The starting design was a 63-residue minibinder, modelled against an archaeal Mut7-C RNase domain-containing protein.

Target sequence: MIIADSMLGKLSRYLRMIGYEVEYMDSDKDDSYIAGLSGDNLILTRDKQLHERAKGSILIKSFDPIDQLEEIKGKLPAPRHKFMELCSICGSVLDKVEKNDNLPSYVNKEAGEIFRCNKCGKFYWDGSHTENFRKMLGRIGIEVQ

Starting binder: GKKYLTAEDFSEEELEQLKFSANYDFNGYIDDVTEEELRELIEQALLNGAKTVEEIKEYFAEF

In silico complex, binder last:
């Protein structure tokens, strides 16, 4: 599993969209606790002190989430899930949603499939913004399933 | 009465604010949000429970 510290919120959501299982750590956990997880997990951090304590962790220097993806892409394992299989907010698996008359008409007009997180209830669909995200991933050399 | 909000329920001024917000939050993979892309993003936010310009901006920031 990937563990991301509190400074990596958007990166965590992007990694989940790509298909990585990510645990996003609250800032109230101390460095010793987080470093103790390094044996079974890949720790991503911008904190030099945590990086020094956590063997095998990745110290991320970039501030922008897309630059962060590019910085770490060669150090990540293969993703275990397909693109848009996981909720970017909570990491639960997305379920397909059948289009029906109870949904707004703009949902029924979209060509793509609609998904919903069964835990947090957020809706997702494959549209122009996800197409652009895939294009960006291709530009920086990240392939998704 | 409408059953639900759409992007057409927002004024030109509100849409311009939302376009600026979308360009800020999606910078890096959307260079300049088109009118159709903005409509799609707004209506995704509405589907997820946003009702006001500020709530839609929050949706974009959390995307």
């Amino acid at each position: 599993m990937i563990i991301a510290d509190s400074m990596l919120g958007k990166l965590s959501r992007y990694l989940r969209m790509i298909g990585y299982e990510v645990e996003y750590m609250d800032s109230d956990k101390d460095d010793s606790y987080i470093a103790g997880l390094s044996g079974d997990n890949l720790i991503l951090t911008r904190d030099k002190q945590l990086h020094e304590r956590a063997k095998g962790s990745i110290l991320i220097k970039s501030f922008d989430p897309i630059d962060q993806l590019e910085e770490i892409k060669g150090k990540l394992p293969a993703p275990r899930h397909k693109f848009m299989e996981l909720c970017s907010i909570c990491g639960s698996v997305l379920d397909k949603v059948e289009k029906n008359d109870n949904l707004p008409s703009y949902v029924n007009k979209e060509a793509g499939e609609i998904f919903r997180c069964n835990k947090c209830g957020k809706f997702y669909w494959d549209g122009s913004h996800t197409e652009n995200f895939r294009k960006m991933l291709g530009r920086i050399g990240i392939e998704v399933q | 009465g409408k059953k639900y909000l759409t992007a057409e329920d927002f004024s030109e001024e509100e849409l311009e604010q939302l376009k600026f917000s979308a360009n800020y939050d999606f910078n890096g993979y959307i260079d300049d949000v088109t009118e159709e892309e903005l409509r799609e993003l707004i209506e995704q936010a509405l589907l997820n429970g946003a009702k006001t310009v500020e709530e839609i901006k929050e949706y974009f920031a959390e995307f």

The binder's second helix lay along the target's Tyr106, Phe123, Trp125 and Ser128. The loop before that helix set the binder's Tyr29 and Ile30 against a target helix carrying His129, Asn132, Phe133 and Met136, while the binder's two ends reached the target's Tyr106 and Arg13. All structures and binding effects here were computed, not measured. Each mutant was compared with its parent, the best design up to that point.

## Mutant 1: positions 4, 29, 40 and 62

The mutations were tyrosine 4 to arginine, tyrosine 29 to asparagine, glutamate 40 to glutamine and glutamate 62 to lysine. The tyrosines had touched the target's Tyr106 and Phe133, respectively, Glu40 had hydrogen-bonded to its Ser128, and Glu62's backbone to its Arg13.

The combination was predicted to impair binding severely, and no reliable pose emerged. Losing both aromatic rings may have hurt, though no single mutation could be blamed.

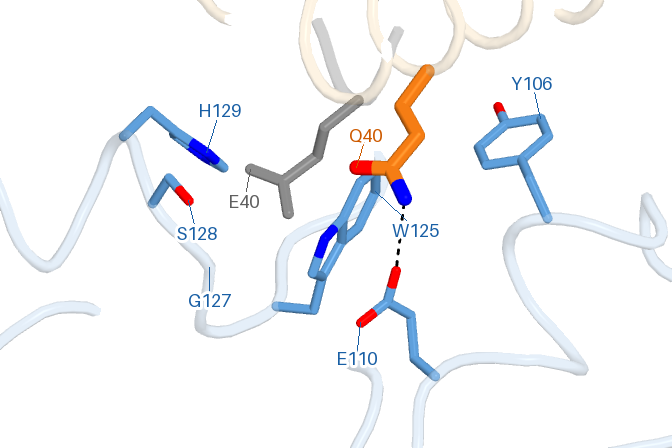
Glutamate 40 to glutamine near the target's Trp125, Ser128 and His129, with the old side chain gray, the new one orange and target residues blue. Here and below, any dashes link polar atoms that lie close in one sampled model; the text goes by what most predictions agree on, which may be fewer bonds.

## Mutant 2: position 29

Tyrosine 29 to phenylalanine removed the hydroxyl from a ring resting against the target's Ile66, Asn132, Phe133 and Met136.

The binder bearing it was predicted to perform like the parent, which stayed. Phe29 kept those neighbours except Ile66, suggesting that the ring mattered more than the hydroxyl.

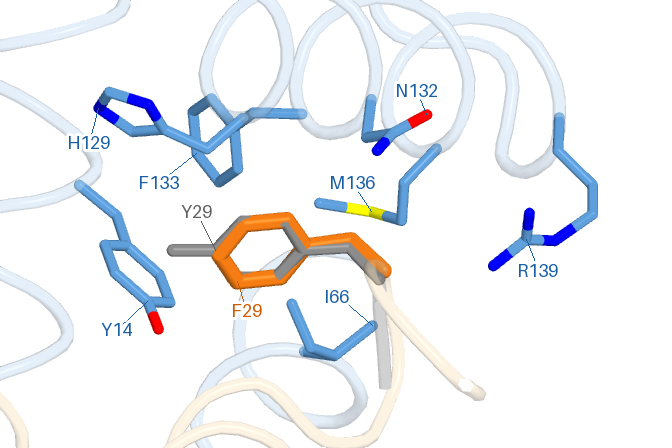
Tyrosine 29 to phenylalanine beside the target's Ile66, Asn132, Phe133 and Met136.

## Mutant 3: position 46

Leucine 46 to glutamate changed a second-helix residue that only grazed the target's Tyr106.

The mutation left predicted affinity badly compromised, with no dependable pose. So light a contact could not explain that. Perhaps Leu46 supported the binder's own fold, where a charge would be costly to bury.

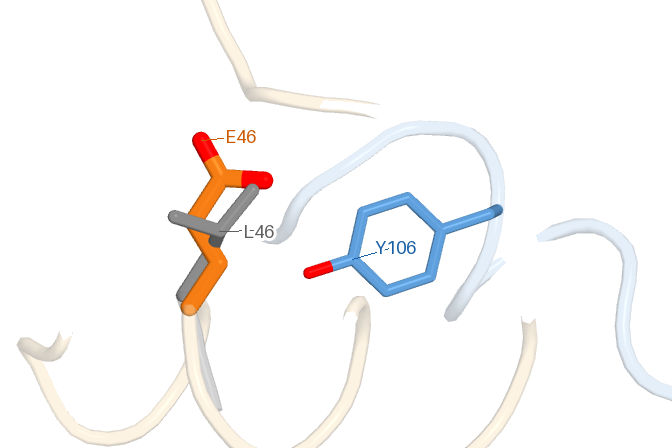
Leucine 46 to glutamate near the target's Tyr106.

## Mutant 4: positions 29, 43, 48 and 61

This mutant combined tyrosine 29 to leucine, glutamate 43 to aspartate, asparagine 48 to aspartate and alanine 61 to leucine. Tyr29 had lain against the target's Phe133, Glu43 against its Tyr106 and Asn48 against its Phe123, with a hydrogen bond to that residue's backbone. Ala61 had brushed the target's Lys10 and Arg13.

These mutations were a major setback for modelled binding, and the binder could not be placed reliably. Several contact points changed together, leaving the cause open.

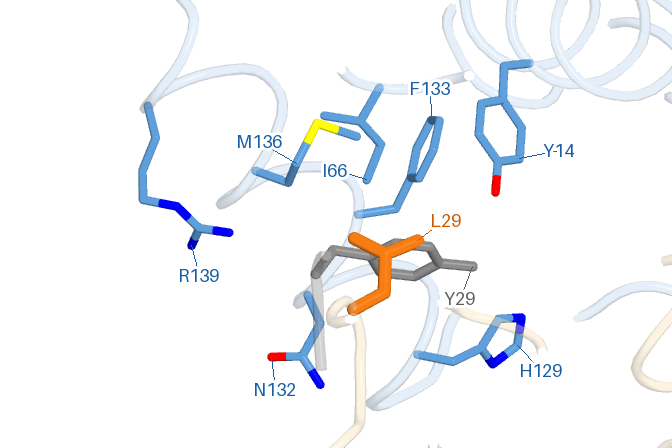
Tyrosine 29 to leucine, overlaid on the parent's pose, near the target's Phe133 and Met136.

## Mutant 5: positions 43 and 47

Glutamate 43 to aspartate came with leucine 47 to glutamine. Glu43 had touched the target's Tyr106, and Leu47 had nestled among its Pro104, Val107, Phe123 and Trp125.

The pair rendered the binder far less potent in the prediction, without a trustworthy pose. A polar amide probably suited that greasy patch poorly, although the aspartate may have contributed.

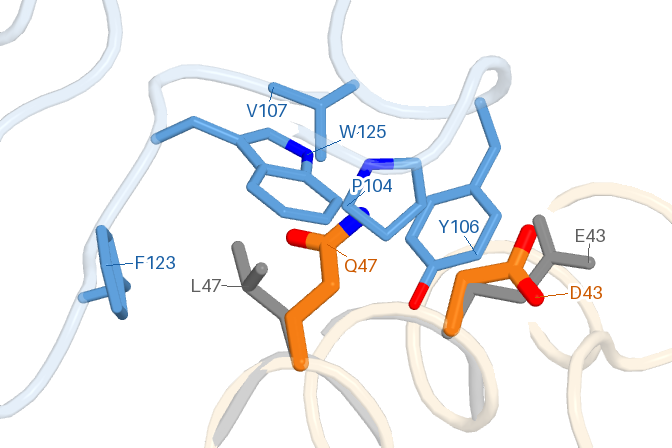
Leucine 47 to glutamine and glutamate 43 to aspartate, overlaid on the parent's pose, by the target's Tyr106, Phe123 and Trp125.

## Mutant 6: positions 5, 29, 46 and 63

Here the mutations were leucine 5 to isoleucine, tyrosine 29 to phenylalanine, leucine 46 to lysine and phenylalanine 63 to leucine. Both leucines had skimmed the target's Tyr106, Tyr29 had met its Phe133, and Phe63 had leaned on its His129.

The computed binding call was a heavy loss, with the pose unresolved. Phe29 had been tolerated alone, so suspicion fell on the others, particularly another charge at position 46.

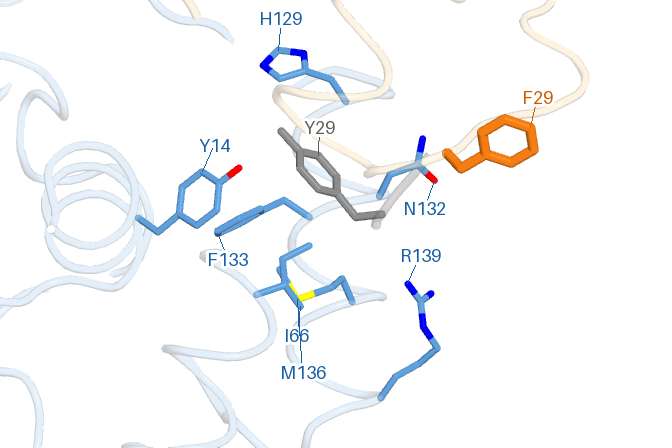
Tyrosine 29 to phenylalanine, overlaid on the parent's pose, near the target's Asn132, Phe133 and Met136.

## Mutant 7: position 62

Glutamate 62 to leucine altered a third-helix residue whose backbone hydrogen-bonded to the target's Arg13.

The mutation did not move predicted binding, and the parent stayed. Leu62 kept the bond, which presumably had no need of an acidic side chain.

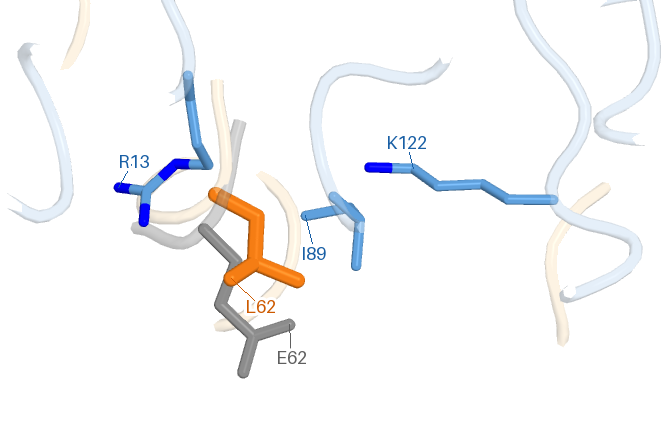
Glutamate 62 to leucine beside the target's Arg13.

## Mutant 8: positions 4 and 41

Tyrosine 4 to phenylalanine was paired with leucine 41 to aspartate. Tyr4 had touched the target's Pro104 and Tyr106 and hydrogen-bonded to its Ser105, while Leu41 had rested on its His129.

This binder was expected to perform about as well as the parent and was not kept. Phe4 lost the hydrogen bonds and sat against the target's Leu103 and Pro104, while Asp41 bonded to its Ser128. The new contacts may have offset the losses.

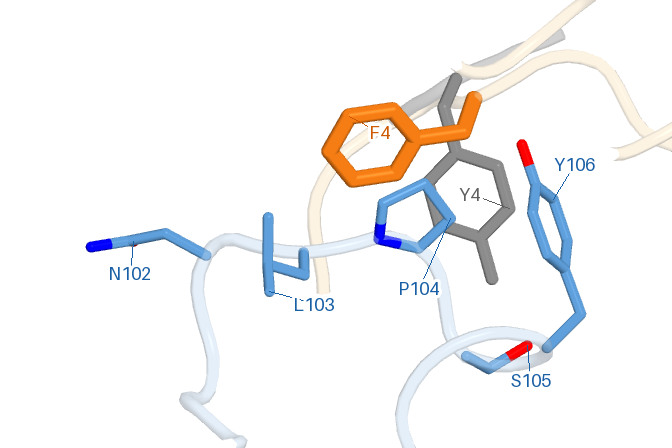
Tyrosine 4 to phenylalanine near the target's Leu103, Pro104, Ser105 and Tyr106.

## Mutant 9: position 62

Glutamate 62 to histidine put a ring on the residue whose backbone held the target's Arg13.

Computed affinity was compromised, and no convincing pose remained. Since leucine had been tolerated, losing the charge was an unlikely cause, and the contacts offered no other explanation.

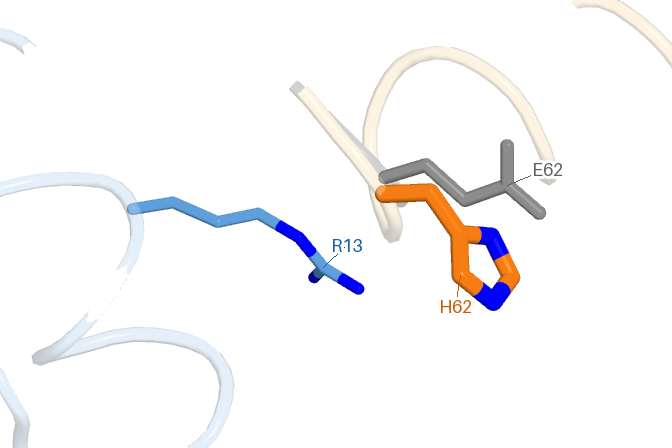
Glutamate 62 to histidine beside the target's Arg13.

## Mutant 10: position 62

Glutamate 62 to asparagine placed a short amide at the same backbone contact with the target's Arg13.

This was a neutral change for predicted binding, so the parent stayed. The hydrogen bond survived, suggesting that the position accepted varied side chains, though not all.

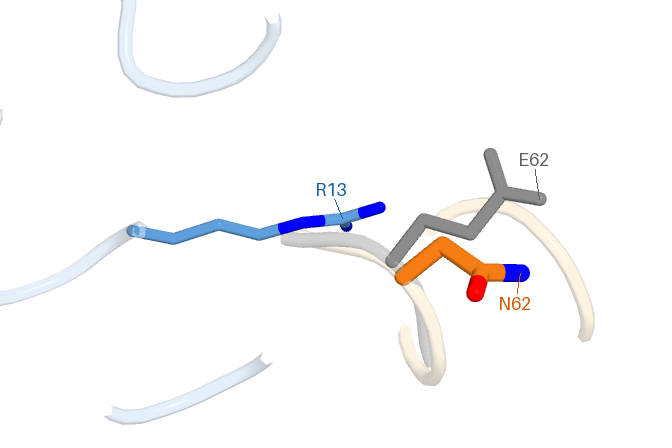
Glutamate 62 to asparagine beside the target's Arg13.

## Mutant 11: position 30

Isoleucine 30 to methionine changed a loop residue lying against the target's His129 and Asn132.

It rendered the binder more potent in the model, and this mutant became the parent. Met30 touched the same residues, so the contacts alone did not explain the gain. A flexible, unbranched side chain may have fitted more snugly.

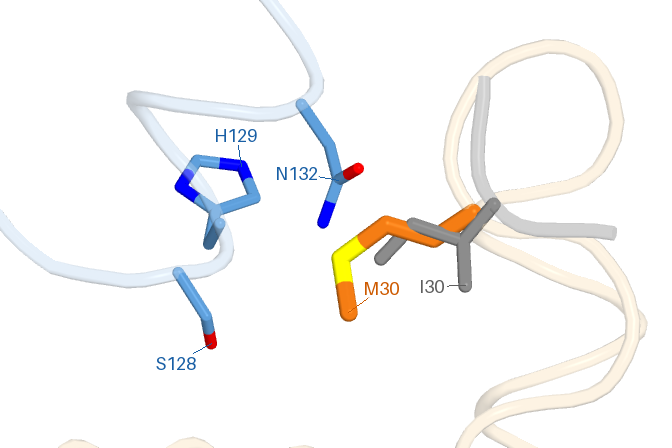
Isoleucine 30 to methionine against the target's His129 and Asn132.

## Mutant 12: positions 4, 25, 36 and 63

The mutations were tyrosine 4 to leucine, aspartate 25 to glutamate, glutamate 36 to arginine and phenylalanine 63 to alanine. Tyr4 had met the target's Pro104, Ser105 and Tyr106, Asp25's backbone had bonded to its Lys10, and Phe63 had touched its His129. Glu36 had no lasting target contact.

The predicted binding call was a large loss, with no credible pose. Removing aromatic rings from both ends of the binder was a plausible but unproven cause.

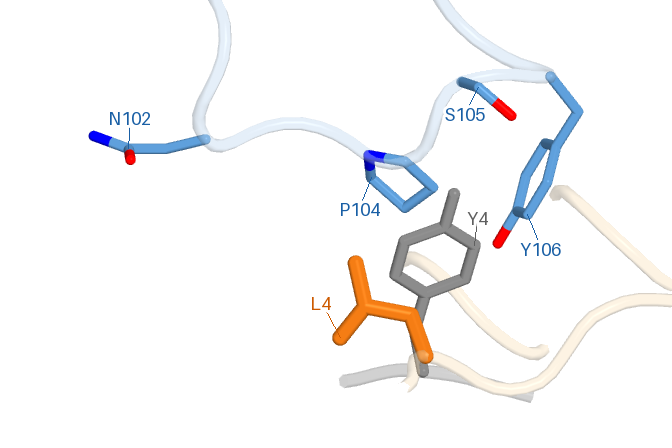
Tyrosine 4 to leucine near the target's Pro104, Ser105 and Tyr106.

## Mutant 13: positions 31 and 43

Aspartate 31 to proline accompanied glutamate 43 to histidine. Asp31 had no stable target partner, while Glu43 had touched the target's Tyr106 and sat near its similarly charged Glu110.

The pair was predicted to improve binding and was carried forward. His43 kept Tyr106, reached Trp125 and hydrogen-bonded to Glu110, apparently trading repulsion for attraction. Pro31 made no steady contact but may have stiffened the loop, so the credit could not be divided.

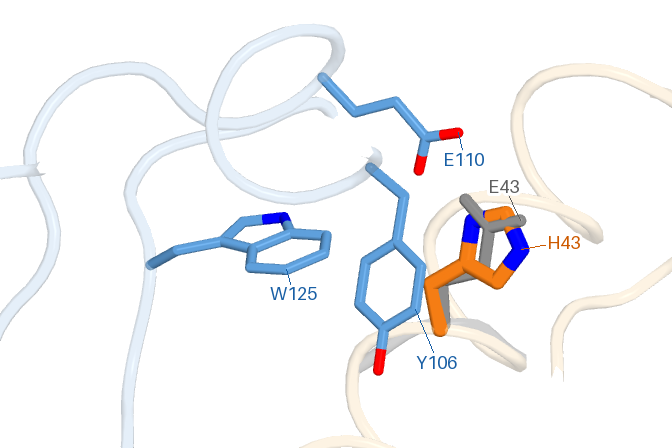
Glutamate 43 to histidine among the target's Tyr106, Glu110 and Trp125.

## Mutant 14: positions 29, 37, 39 and 47

This mutant carried tyrosine 29 to serine, glutamate 37 to lysine, arginine 39 to tyrosine and leucine 47 to glutamine. Tyr29 had covered the target's Tyr14, Phe133 and Met136, and Leu47 its Val107, Phe123 and Trp125. Glu37 had grazed the target's Ser128 and Asn132, and Arg39 had touched its Glu110.

The binder was predicted to underperform the parent by a wide margin, and its placement was uncertain. Polar replacements at both hydrophobic patches seemed the likeliest reason.

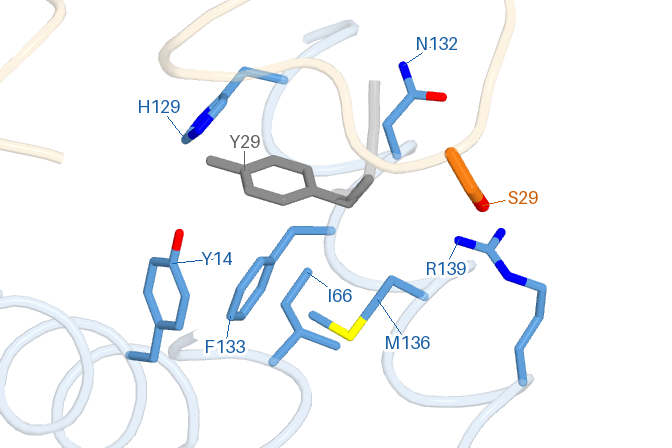
Tyrosine 29 to serine, overlaid on the parent's pose, near the target's Tyr14, Phe133 and Met136.

## Mutant 15: positions 25, 27, 37 and 44

The mutations were aspartate 25 to glutamate, asparagine 27 to glycine, glutamate 37 to glutamine and glutamine 44 to leucine. Asp25's backbone had bonded to the target's Lys10, Glu37 had brushed its Ser128 and Asn132, and Gln44 had rested on its Trp125. Asn27 had no persistent contact.

Together they gave improved predicted affinity, making this the new parent. Glu25 formed a salt bridge with Lys10, and Leu44 offered Trp125 a nonpolar surface. The binder's Glu40 also gained a hydrogen bond to Trp125, while Gly27 and Gln37 still made little or no contact. Better reach and hydrophobic fit may both have helped, but no mutation was tested alone.

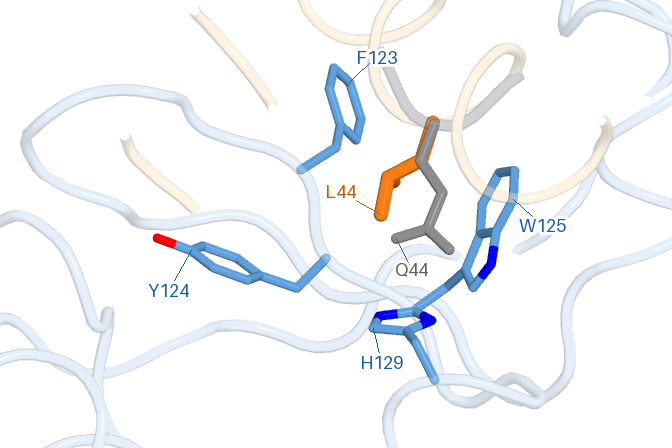
Glutamine 44 to leucine near the target's Phe123, Trp125 and His129.

## Mutant 16: positions 25 and 29

Glutamate 25 to glutamine came with tyrosine 29 to valine. Glu25 had paired with the target's Lys10, and Tyr29 had spanned its Tyr14, Ile66, Asn132, Phe133 and Met136.

The pair was a setback for predicted binding, and the parent stayed. Gln25 reduced the salt bridge to hydrogen bonding, and Val29 reached only Asn132 and Phe133. Either loss could have mattered.

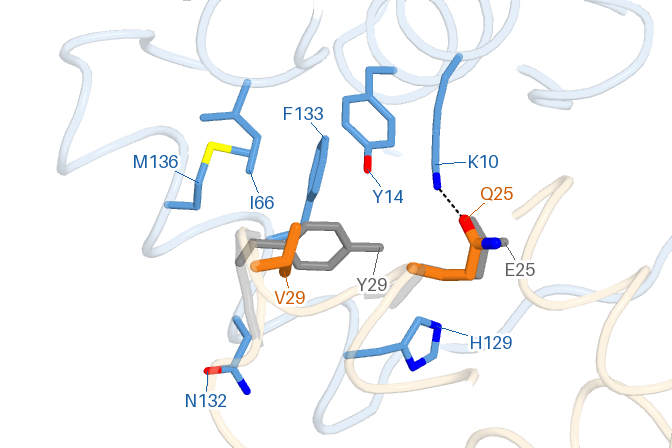
Tyrosine 29 to valine and glutamate 25 to glutamine near the target's Lys10, Asn132 and Phe133.

## What the target wanted

The best design was mutant 15, which also inherited Met30, Pro31 and His43. It was predicted to bind far better than the start, with a confidently modelled interface.

Final binder: GKKYLTAEDFSEEELEQLKFSANYEFGGYMPDVTEEQLRELIHLALLNGAKTVEEIKEYFAEF

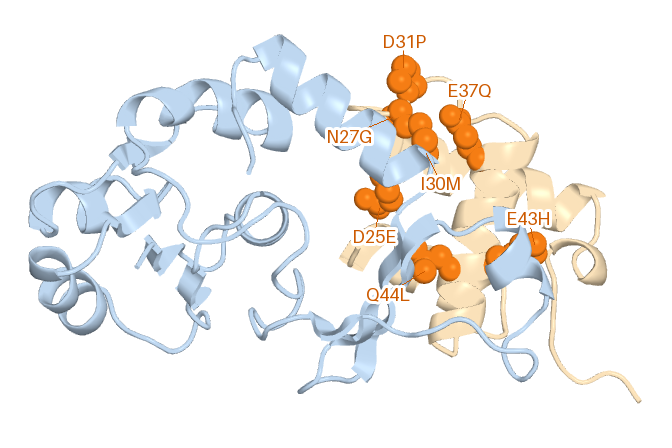
The final complex, with the target pale blue, the binder pale orange and side chains that differ from the start as orange spheres.

The predictions favored an aromatic ring at binder position 29 against the target's Phe133 and Met136, methionine at 30 against its His129 and Asn132, and leucines at 44 and 47 around its Trp125. They also favored designs with glutamate at 25 facing the target's Lys10 and histidine at 43 facing its Glu110, although those choices and Leu44 were only tested alongside other mutations. The binder's Glu40 and Asn48 supplied hydrogen bonds, and rings at 4 and 63 completed the interface.

The predictions argued against a charge at binder position 46 and histidine at 62. Less certainly, because the evidence came from combined mutations, they disfavored small or polar residues at 29, glutamine at 47, and giving up the rings at 4 and 63.